# Mutating an antibody Fv against a Halieaceae thioredoxin

The target was a thiol-disulfide isomerase and thioredoxin from Halieaceae, possibly a single domain of the protein.

Target sequence (residues cited without a prefix): MAQPILYSTPACHLCELAEGLLLEAARATVPGLVWRVVDISGDDALFERYGERIPVLCFASGAELDWPFTGEELHRALRREGLCQGPG

Starting Fv (heavy chain H: and light chain L:, each numbered sequentially): VH: EVQLVESGGGLVQPGGSLRLSCAASGYLSEDDSINWVRQAPGKGLEWMGWILVSGGRKIYADSVKGRFTFSLDTSKSTAYLQMNSLRAEDTAVYYCARTNYNEDAEYWGQGTLVTVSS VL: DIQMTQSPSSLSASVGDRVTITCKASQNLLSLTAWYQQKPGKAPKALIYSASKLASGVPYRFSGSGSGTDFTLTISSLQPEDFATYYCQQDARIKKTFGQGTKVEIK

Modelled complex:
């Protein structure tokens, strides 16, 4: 099962903020959430596609969530993608 | 404390080229970016883009993409702005700024004037 | 690109006045804005980050507020050294944008 990908670069303040929201989701509202962080700076095709857009969260469906987004918007996207397997 | 000094400005004819330097007095860290900002006489600030010290990746504002190139020499703690196909509207004071979000630090040079005129 | 529109373009005020400058963004920035001061002949200096965080060494008479699309810089009691042009900047996207500036003049 493919995990969501957070496209980022090193030394990216906005990327740190976005991953902070993912960490909070994993601890509080979506237990067991996992994702991959991909550094786009080493790949010309990824940098061309995402360099001006980072951070971008890309789901297995191909849907993308562009920064800026709130924790609420993140949670709605996670639910829409079937990643909220919580107790309810 | 890091100081930045821009140099290389001057008078150049339309269609000409010029290279600006931005020399930092201290060491540039992997967490730094160097931003370029210009200001035409009597006008506001225009962000032109940045270069990441880590990996050397660059982002340009649309207004300068294709004509201007950023580069970095980490051994000299110096960033460069290569300007080609200069136009009268490129006349401005050019600033470089070092930002480092991990240290909450932002440093600006004093600027260098580029005048594009016949 | 995100548009940043400042209001007013210029203002005249007396020492001791409360000065308010606004900045409106073309899209939601959360709280990711900055404010800069530029005195004649000098480089810009950061005043405020993240809409309301005072940069190091900036006097407490400066404050920032706002979120979403509407942001405000306030100088609670204008001093002679505050005669300058002020710029907002969006810091929400990788490509940054400045507002057009607000010139504050002594009346």
């Amino acid at each position: 099962m493919a995990q969501p990908i957070l496209y980022s670069t090193p030394a990216c303040h906005l990327c740190e903020l976005a991953e902070g929201l993912l960490l909070e989701a994993a601890r509080a509202t979506v237990p067991g959430l996992v994702w991959r962080v991909v550094d786009i700076s080493g790949d010309d095709a990824l940098f061309e596609r995402y360099g001006e857009r980072i951070p971008v969260l890309c789901f297995a469906s191909g849907a993308e969530l562009d920064w800026p987004f709130t924790g609420e918007e993140l949670h709605r996207a996670l639910r829409r993608e079937g990643l909220c397997q919580g107790p309810g | 404390e890091v100081q930045l000094v821009e140099s290389g400005g001057g008078l150049v004819q339309p269609g000409g080229s010029l290279r600006l330097s931005c020399a930092a007095s201290g060491y540039l860290s992997e967490d730094d970016s160097i931003n370029w900002v210009r200001q035409a006489p009597g006008k506001g600030l225009e962000w032109m883009g940045w270069i990441l010290v880590s990996g050397g990746r660059k982002i340009y504002a649309d207004s300068v993409k294709g004509r201007f190139t950023f580069s970095l020499d980490t051994s000299k703690s110096t960033a460069y702005l290569q300007m080609n196909s200069l136009r009268a509207e490129d006349t401005a004071v050019y600033y470089c700024a070092r930002t480092n979000y991990n240290e909450d630090a932002e440093y600006w040079g004093q600027g260098t004037l580029v005048t594009v005129s016949s | 690109d995100i548009q940043m529109t400042q209001s007013p373009s210029s203002l005249s005020a007396s020492v001791g006045d409360r000065v308010t400058i606004t900045c409106k963004a073309s899209q939601n920035l959360l709280s990711l804005t900055a404010w800069y001061q530029q005195k004649p002949g000098k480089a810009p200096k950061a005043l405020i980050y993240s809409a309301s965080k005072l940069a190091s060494g900036v006097p407490y008479r400066f404050s920032g507020s706002g979120s979403g699309t509407d942001f405000t810089l306030t100088i609670s009691s204008l001093q002679p050294e505050d005669f300058a042009t002020y710029y907002c900047q969006q810091d929400a996207r990788i490509k940054k944008t400045f507002g057009q500036g607000t010139k504050v003049e002594i009346k």

All structures and binding outcomes described here were computed, and none was measured.

## 1. H:Gly55→His

Applied to the starting Fv, H:Gly55→His was predicted to be beneficial for binding, and this variant became the baseline.

Glycine at this CDR-H2 position had made no steady contact. Histidine reached a target loop, where it hydrogen-bonded to Ser41 and lay against Ser41 and Gly42. Nearby, H:Leu52 and H:Ser54 gained contacts with Thr9 and Pro10, respectively, while L:Leu30 lost Trp67. A ring that can both pack and hydrogen-bond suits a small, polar patch, and the gain plausibly came from filling space that glycine had left empty.

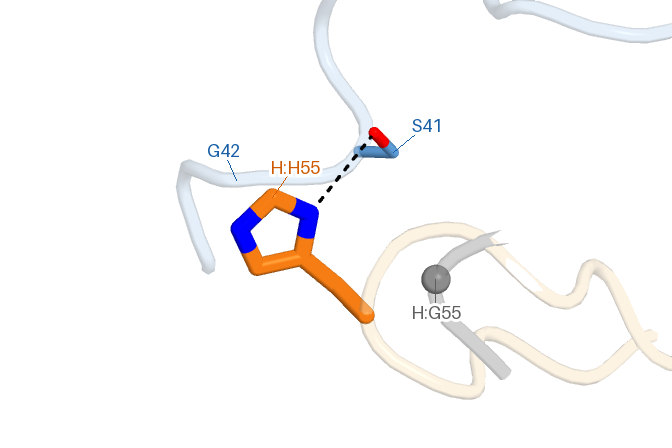
H:Gly55→His is shown beside target Ser41 and Gly42, with the old residue in gray, the new one in orange and the target residues in blue. Dashes in these pictures mark polar contacts in a single prediction; the text follows the consensus of the predictions, so the two can differ.

## 2. H:Leu52→Ile, H:Tyr101→Glu, L:Leu32→Phe and L:Arg93→Pro

Against the baseline, the variant combining H:Leu52→Ile, H:Tyr101→Glu, L:Leu32→Phe and L:Arg93→Pro lost heavily on predicted affinity.

No reliable binding geometry emerged, so only the old contacts could be examined. H:Leu52 had rested on Thr9 and Pro10, H:Tyr101 on Ala11 and His13, L:Leu32 on Trp67, and L:Arg93 on Pro68. Proline may have distorted CDR-L3, or phenylalanine may have crowded Trp67, but no single cause could be identified.

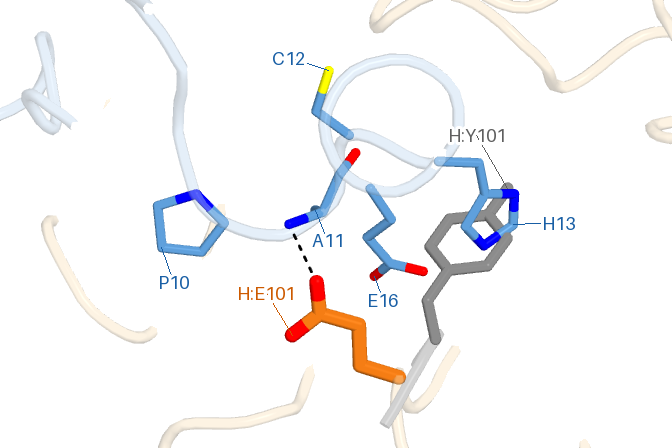
H:Tyr101→Glu is shown with target Pro10, Ala11, Cys12, His13 and Glu16.

## 3. H:Ile59→Leu and L:Ile94→Leu

The model indicated that H:Ile59→Leu with L:Ile94→Leu probably lowered affinity by a large margin.

H:Ile59 had fitted against Phe47 and Glu52, whereas leucine held no lasting contact. In CDR-L3, the replacement of L:Ile94 kept Ile54 but exchanged Glu52 for Ala11, Cys12 and Phe47. L:Lys95 also lost its packing against Glu52 and L:Leu30 left Pro68, although L:Leu32 gained Leu17. Isoleucine and leucine have the same volume but branch at different carbons, so the result suggested that shape mattered around Glu52 at one or both positions.

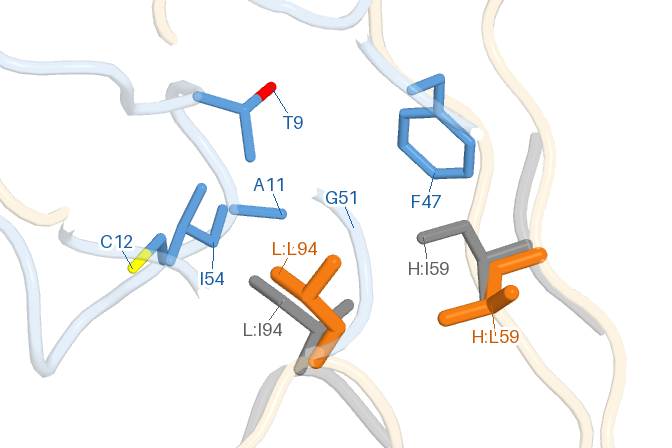
L:Ile94→Leu and H:Ile59→Leu are shown near target Ala11, Cys12, Phe47 and Ile54, with the old binder laid onto the new pose.

## 4. H:Asp31→Trp, H:Leu52→His, H:Arg57→Tyr and L:Leu30→Tyr

Together, H:Asp31→Trp, H:Leu52→His, H:Arg57→Tyr and L:Leu30→Tyr were predicted to be highly detrimental to binding.

H:Arg57 had formed a salt bridge with Asp44, hydrogen-bonded to the Ser41 backbone and leaned on Ser41 and Phe47. Tyrosine lay against Thr9, Ile40, Phe47 and Gly51 and bonded to the Gly51 backbone, but it could not replace the charge. H:His55 also lost its bond to Ser41.

H:His52 bonded to the Pro10 backbone and L:Tyr30 to Glu73, while H:Trp31 found no stable partner. The new hydrogen bonds did not rescue the variant. Loss of the arginine was a plausible cause, though it was not isolated.

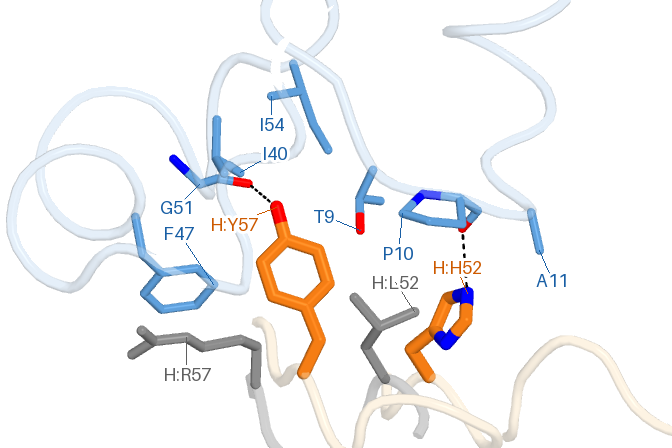
H:Arg57→Tyr and H:Leu52→His are shown among target Thr9, Pro10, Ala11, Ile40, Phe47 and Gly51.

## 5. H:Glu30→Asp and H:Leu52→Val

The variant carrying H:Glu30→Asp and H:Leu52→Val beat the baseline on predicted affinity, and both mutations were carried forward.

Each shortened a side chain. H:Glu30 had grazed Pro10 and Ala11, and aspartate grazed only Ala11. Valine gave up leucine's packing against Thr9 and Pro10 and merely brushed Ala11. H:Ser54 lost its packing on Pro10, and H:His55 lost Gly42 and its hydrogen bond to Ser41, so that bond was evidently dispensable.

In the light chain, L:Leu30 regained Trp67 and L:Leu32 gained Leu17. The trimmed heavy chain may have let these leucines settle onto hydrophobic surface, but neither mutation could be credited alone.

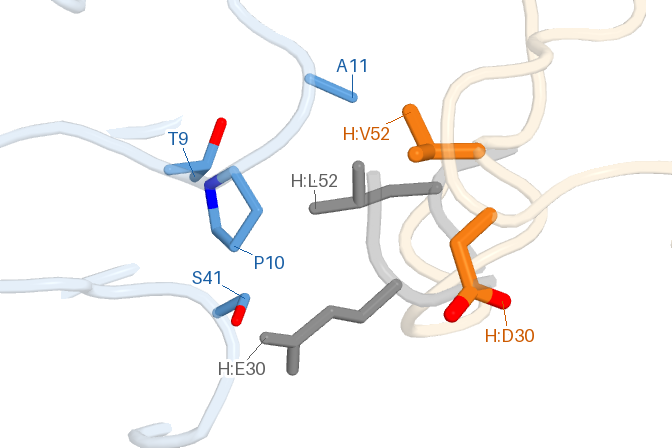
H:Leu52→Val and H:Glu30→Asp are shown near target Thr9, Pro10, Ala11 and Ser41.

## 6. H:Ser54→Ala, H:Lys58→Thr, H:Tyr101→Ser and H:Asp104→Tyr

According to the model, H:Ser54→Ala, H:Lys58→Thr, H:Tyr101→Ser and H:Asp104→Tyr together probably boosted affinity. All four entered the baseline.

The contacts did not explain the gain. Position 54 exchanged a glancing contact with Pro10 for one with Ala11, and position 58 stayed at the fringe of Phe47. In CDR-H3, serine gave up the tyrosine's packing against His13, and neither residue at 104 engaged the target steadily. In the resulting complex, His13 lay against H:Glu103.

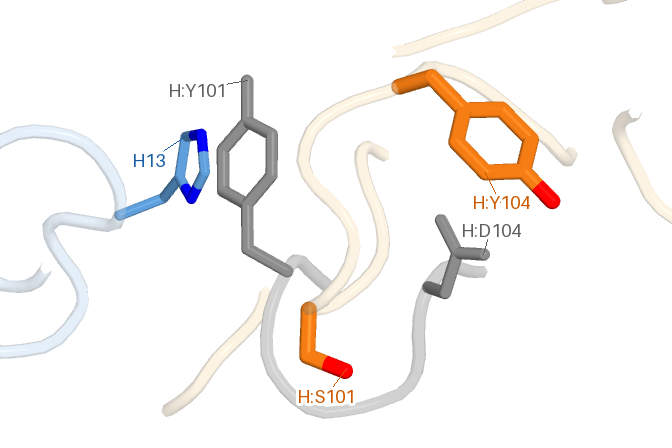
H:Tyr101→Ser and H:Asp104→Tyr are shown with target His13.

## 7. H:Val52→Trp, H:His55→Lys, H:Arg57→Ser and L:Leu30→Ser

The combination of H:Val52→Trp, H:His55→Lys, H:Arg57→Ser and L:Leu30→Ser was predicted to harm binding severely.

H:Ser57 still touched Phe47 but lost the arginine's links to Asp44 and Ser41. L:Ser30 abandoned the surface of Trp67, Pro68 and Phe69 that leucine had covered. H:Trp52 reached Phe47, and H:Lys55 formed a salt bridge with Asp39, but these additions did not compensate. The likeliest reading was that serine was too short, and chemically unsuited, to replace either the charged anchor or the hydrophobic one.

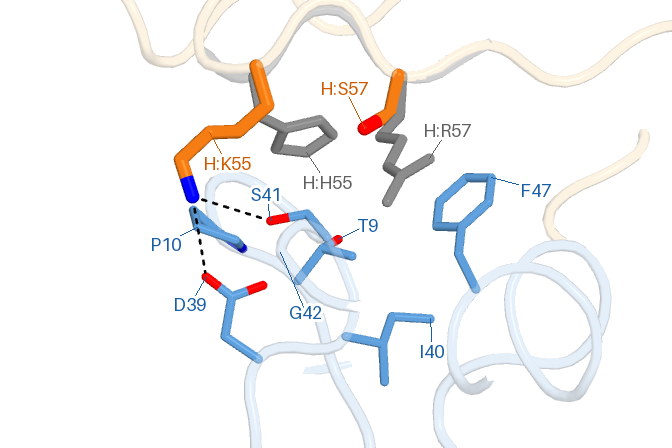
H:Arg57→Ser and H:His55→Lys are shown near target Asp39, Ser41 and Phe47.

## 8. H:His55→Trp and H:Thr58→Ala

With H:His55→Trp and H:Thr58→Ala, the variant roughly tied on predicted affinity, and the baseline was kept.

Histidine had rested on Pro10 and Ser41. The larger indole spread across Thr9, Ser41, Phe47 and Ile54 and hydrogen-bonded to Thr9 and the Pro10 backbone. Position 58 still only skimmed Phe47. L:Ile94 gained Leu14, but H:Arg57 lost its packing against Ser41. The site apparently had room for a bigger polar ring, although the added contacts brought no net benefit in this pairing.

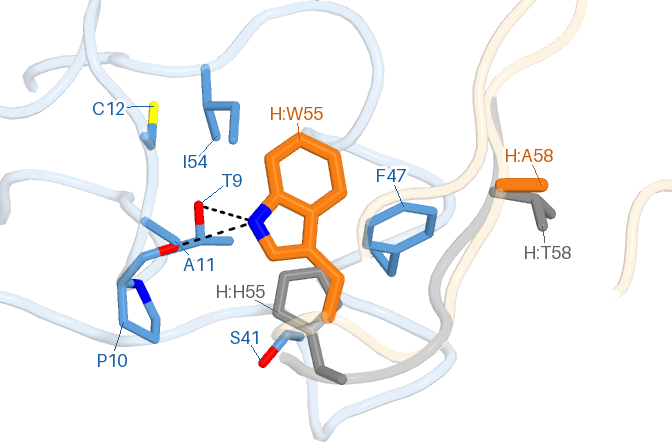
H:His55→Trp and H:Thr58→Ala are shown with target Thr9, Pro10, Ser41, Phe47 and Ile54.

## 9. L:Asn28→Tyr and L:Lys96→Gln

The model suggested that L:Asn28→Tyr with L:Lys96→Gln probably weakened binding, so neither was kept.

Both positions lay at the rim. Asparagine had brushed Pro68, and tyrosine brushed Pro68 and Thr70. Glutamine lost the lysine's faint contact with Leu14. These small differences did not account for the decline, although removing a positive charge near an acidic target might have contributed.

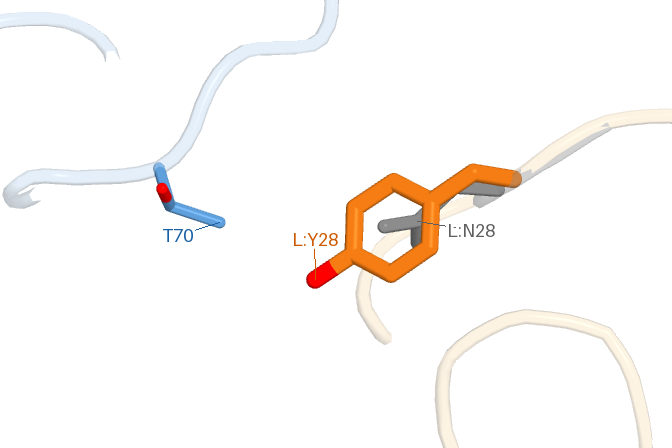
L:Asn28→Tyr is shown beside target Thr70.

## 10. H:Val52→Phe and L:Ala92→Ser

H:Val52→Phe and L:Ala92→Ser were together predicted to be about neutral for binding, leaving the baseline unchanged.

Phenylalanine settled against Thr9 and Ala11, where valine had hardly reached the target. H:His55 gained a hydrogen bond to Thr9 but left Pro10, and L:Ile94 gained Leu14. L:Ser92 preserved the hydrogen bond to Trp67. That bond came from the binder's backbone, which probably explained why another small side chain was tolerated.

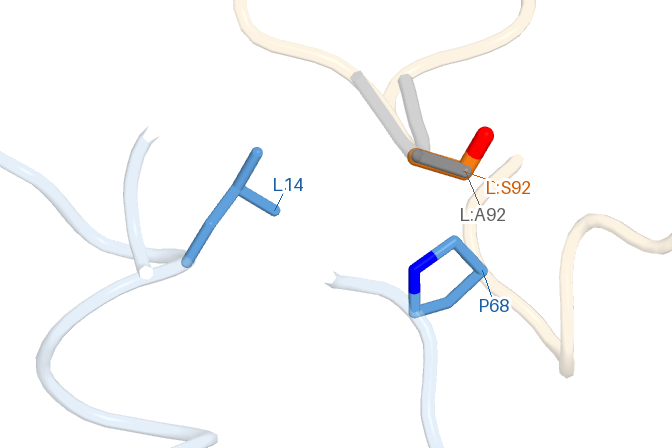
L:Ala92→Ser is shown with target Leu14 and Pro68.

## 11. H:His55→Phe, H:Glu103→Tyr, L:Leu30→Thr and L:Leu32→Lys

The variant with H:His55→Phe, H:Glu103→Tyr, L:Leu30→Thr and L:Leu32→Lys fell far behind the baseline on predicted affinity.

The model could not place the Fv with confidence. H:His55 had contacted Pro10 and Ser41, and H:Glu103 had contacted His13. The two CDR-L1 leucines had together covered Leu17, Trp67, Pro68 and Phe69. Putting polar and charged side chains against that largely hydrophobic patch was a reasonable suspect, but the heavy-chain mutations could not be excluded.

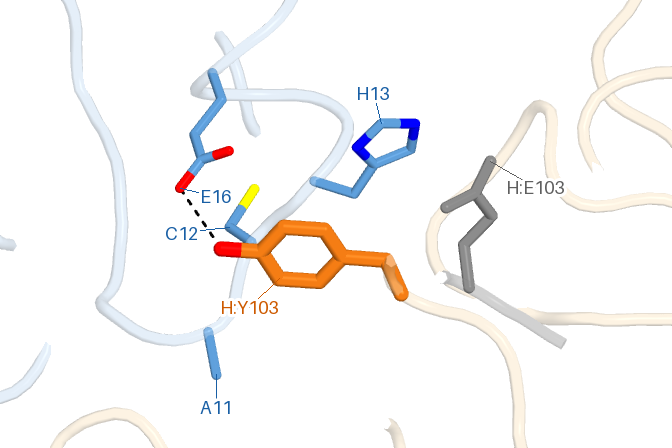
H:Glu103→Tyr is shown with target Ala11, Cys12, His13 and Glu16.

## 12. H:His55→Leu and H:Thr58→Val

In the model, H:His55→Leu with H:Thr58→Val probably reduced affinity, and the pair was discarded.

Leucine touched Thr9 in place of Pro10 and Ser41, while valine remained marginal to Phe47. L:Ile94 lost Glu52 and gained Leu14. Since histidine and tryptophan had both reached Ser41, a polar ring may have suited position 55 better than an aliphatic group. The accompanying change at 58 left this uncertain.

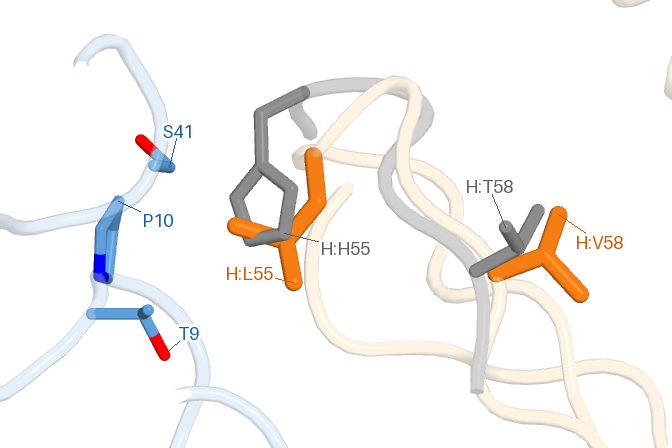
H:His55→Leu and H:Thr58→Val are shown near target Thr9, Pro10 and Ser41.

## 13. H:Asp31→Leu, H:Arg57→Ala, H:Glu103→Asp and L:Ile94→Tyr

Introducing H:Asp31→Leu, H:Arg57→Ala, H:Glu103→Asp and L:Ile94→Tyr was predicted to be very damaging to binding.

The Fv adopted a different pose. H:Ala57 lost the arginine's contacts with Ser41, Asp44 and Phe47 and only grazed Glu16. L:Tyr94 lay against Ser41 and Gly42 rather than Glu52 and Ile54. H:Leu31 met Leu17, and both it and H:Asp103 hydrogen-bonded to His13. Replacing the arginine and isoleucine together may have removed what held the original orientation, so the new contacts were not additions to the old interface.

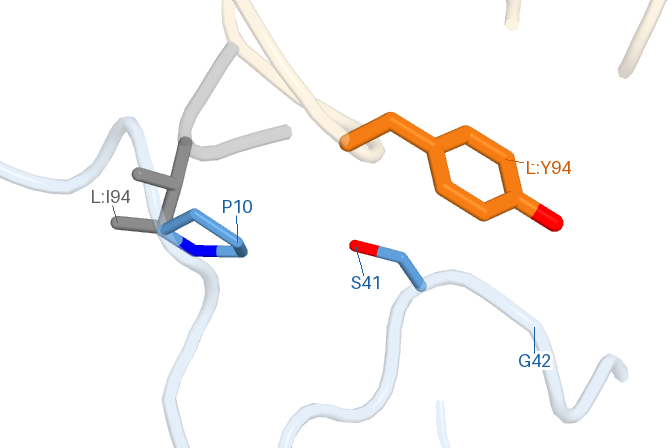
L:Ile94→Tyr is shown near target Pro10, Ser41 and Gly42, with the old binder laid onto the new pose.

## 14. H:Asp30→Trp

The H:Asp30→Trp variant came out about level with the baseline on predicted affinity and was not adopted.

Aspartate had skimmed Ala11, and tryptophan did little more, skimming Pro10 and Ala11. Tolerance of so large a change in size and charge suggested that this CDR-H1 side chain lay mostly outside the interface.

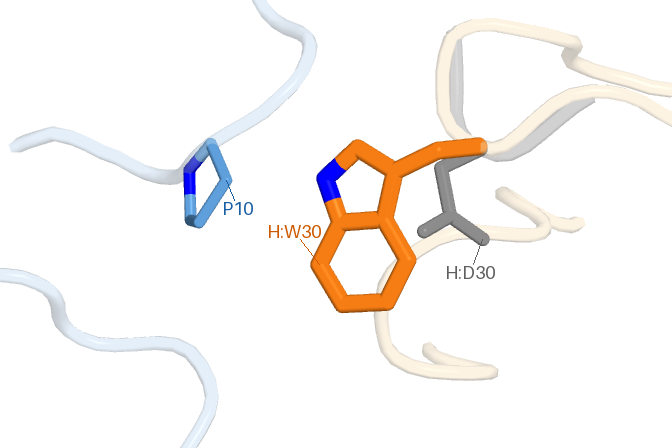
H:Asp30→Trp is shown beside target Pro10.

## 15. H:Ala54→Val, H:Glu103→Asp, L:Asn28→Ile and L:Ile94→Gly

By the model's estimate, H:Ala54→Val, H:Glu103→Asp, L:Asn28→Ile and L:Ile94→Gly together probably cut affinity sharply.

H:Val54 and L:Ile28 remained peripheral, and H:Asp103 kept the contact with His13, although H:His55 lost Pro10. The clearest change was at L:94, where glycine surrendered the packing against Glu52 and Ile54 and only brushed Leu14 and Glu52. An unfilled space and a more flexible CDR-L3 were plausible causes, though this mutation was not tested alone.

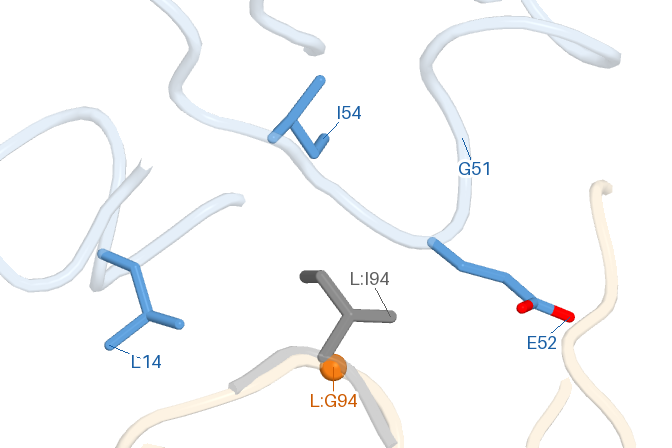
L:Ile94→Gly is shown with target Leu14, Gly51, Glu52 and Ile54.

## The final design

Variant 6 was the best overall, with a confidently modelled interface and far better predicted binding than the starting Fv. It carried H:Glu30→Asp, H:Leu52→Val, H:Ser54→Ala, H:Gly55→His, H:Lys58→Thr, H:Tyr101→Ser and H:Asp104→Tyr.

Final sequence: VH: EVQLVESGGGLVQPGGSLRLSCAASGYLSDDDSINWVRQAPGKGLEWMGWIVVAHGRTIYADSVKGRFTFSLDTSKSTAYLQMNSLRAEDTAVYYCARTNSNEYAEYWGQGTLVTVSS VL: DIQMTQSPSSLSASVGDRVTITCKASQNLLSLTAWYQQKPGKAPKALIYSASKLASGVPYRFSGSGSGTDFTLTISSLQPEDFATYYCQQDARIKKTFGQGTKVEIK

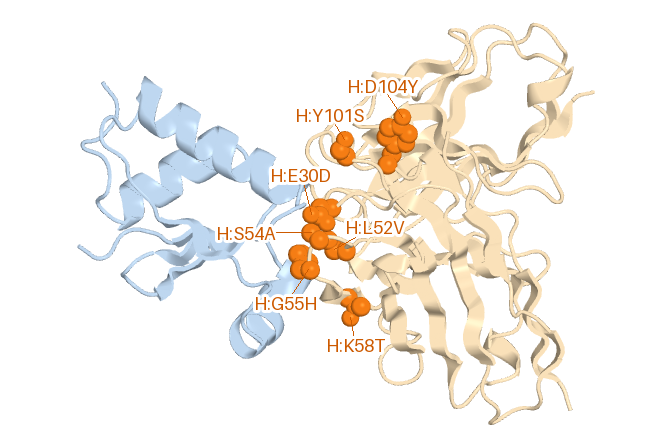
The whole final complex is shown with the target in pale blue, the binder in pale orange and the side chains that differ from the start as orange spheres.

## What the predictions favored

The predictions favored positive charges facing the target's acidic residues. H:Arg57 paired with Asp44 while also engaging Ser41 and Phe47, and H:Lys65 and L:Lys95, which were never mutated, paired with Glu52.

Hydrophobic side chains carried much of the rest: H:Ile59 against Phe47, Gly51 and Glu52, L:Ile94 against Glu52 and Ile54, and L:Leu30 and L:Leu32 around Trp67. A small residue at L:92 accommodated the backbone bond to Trp67, and H:Glu103 lay against His13. At H:55, a polar ring reaching Ser41 was favored, and histidine there was the only mutation predicted to help on its own.

Every variant that replaced H:Arg57, H:Ile59, L:Leu30, L:Leu32 or L:Ile94 was predicted to bind far worse, though always with other mutations present. The predictions therefore favored preserving this core, avoiding even isoleucine-to-leucine swaps. Added bulk at H:30, H:52 or H:55 could be tolerated, but extra contacts were no guarantee of stronger predicted binding.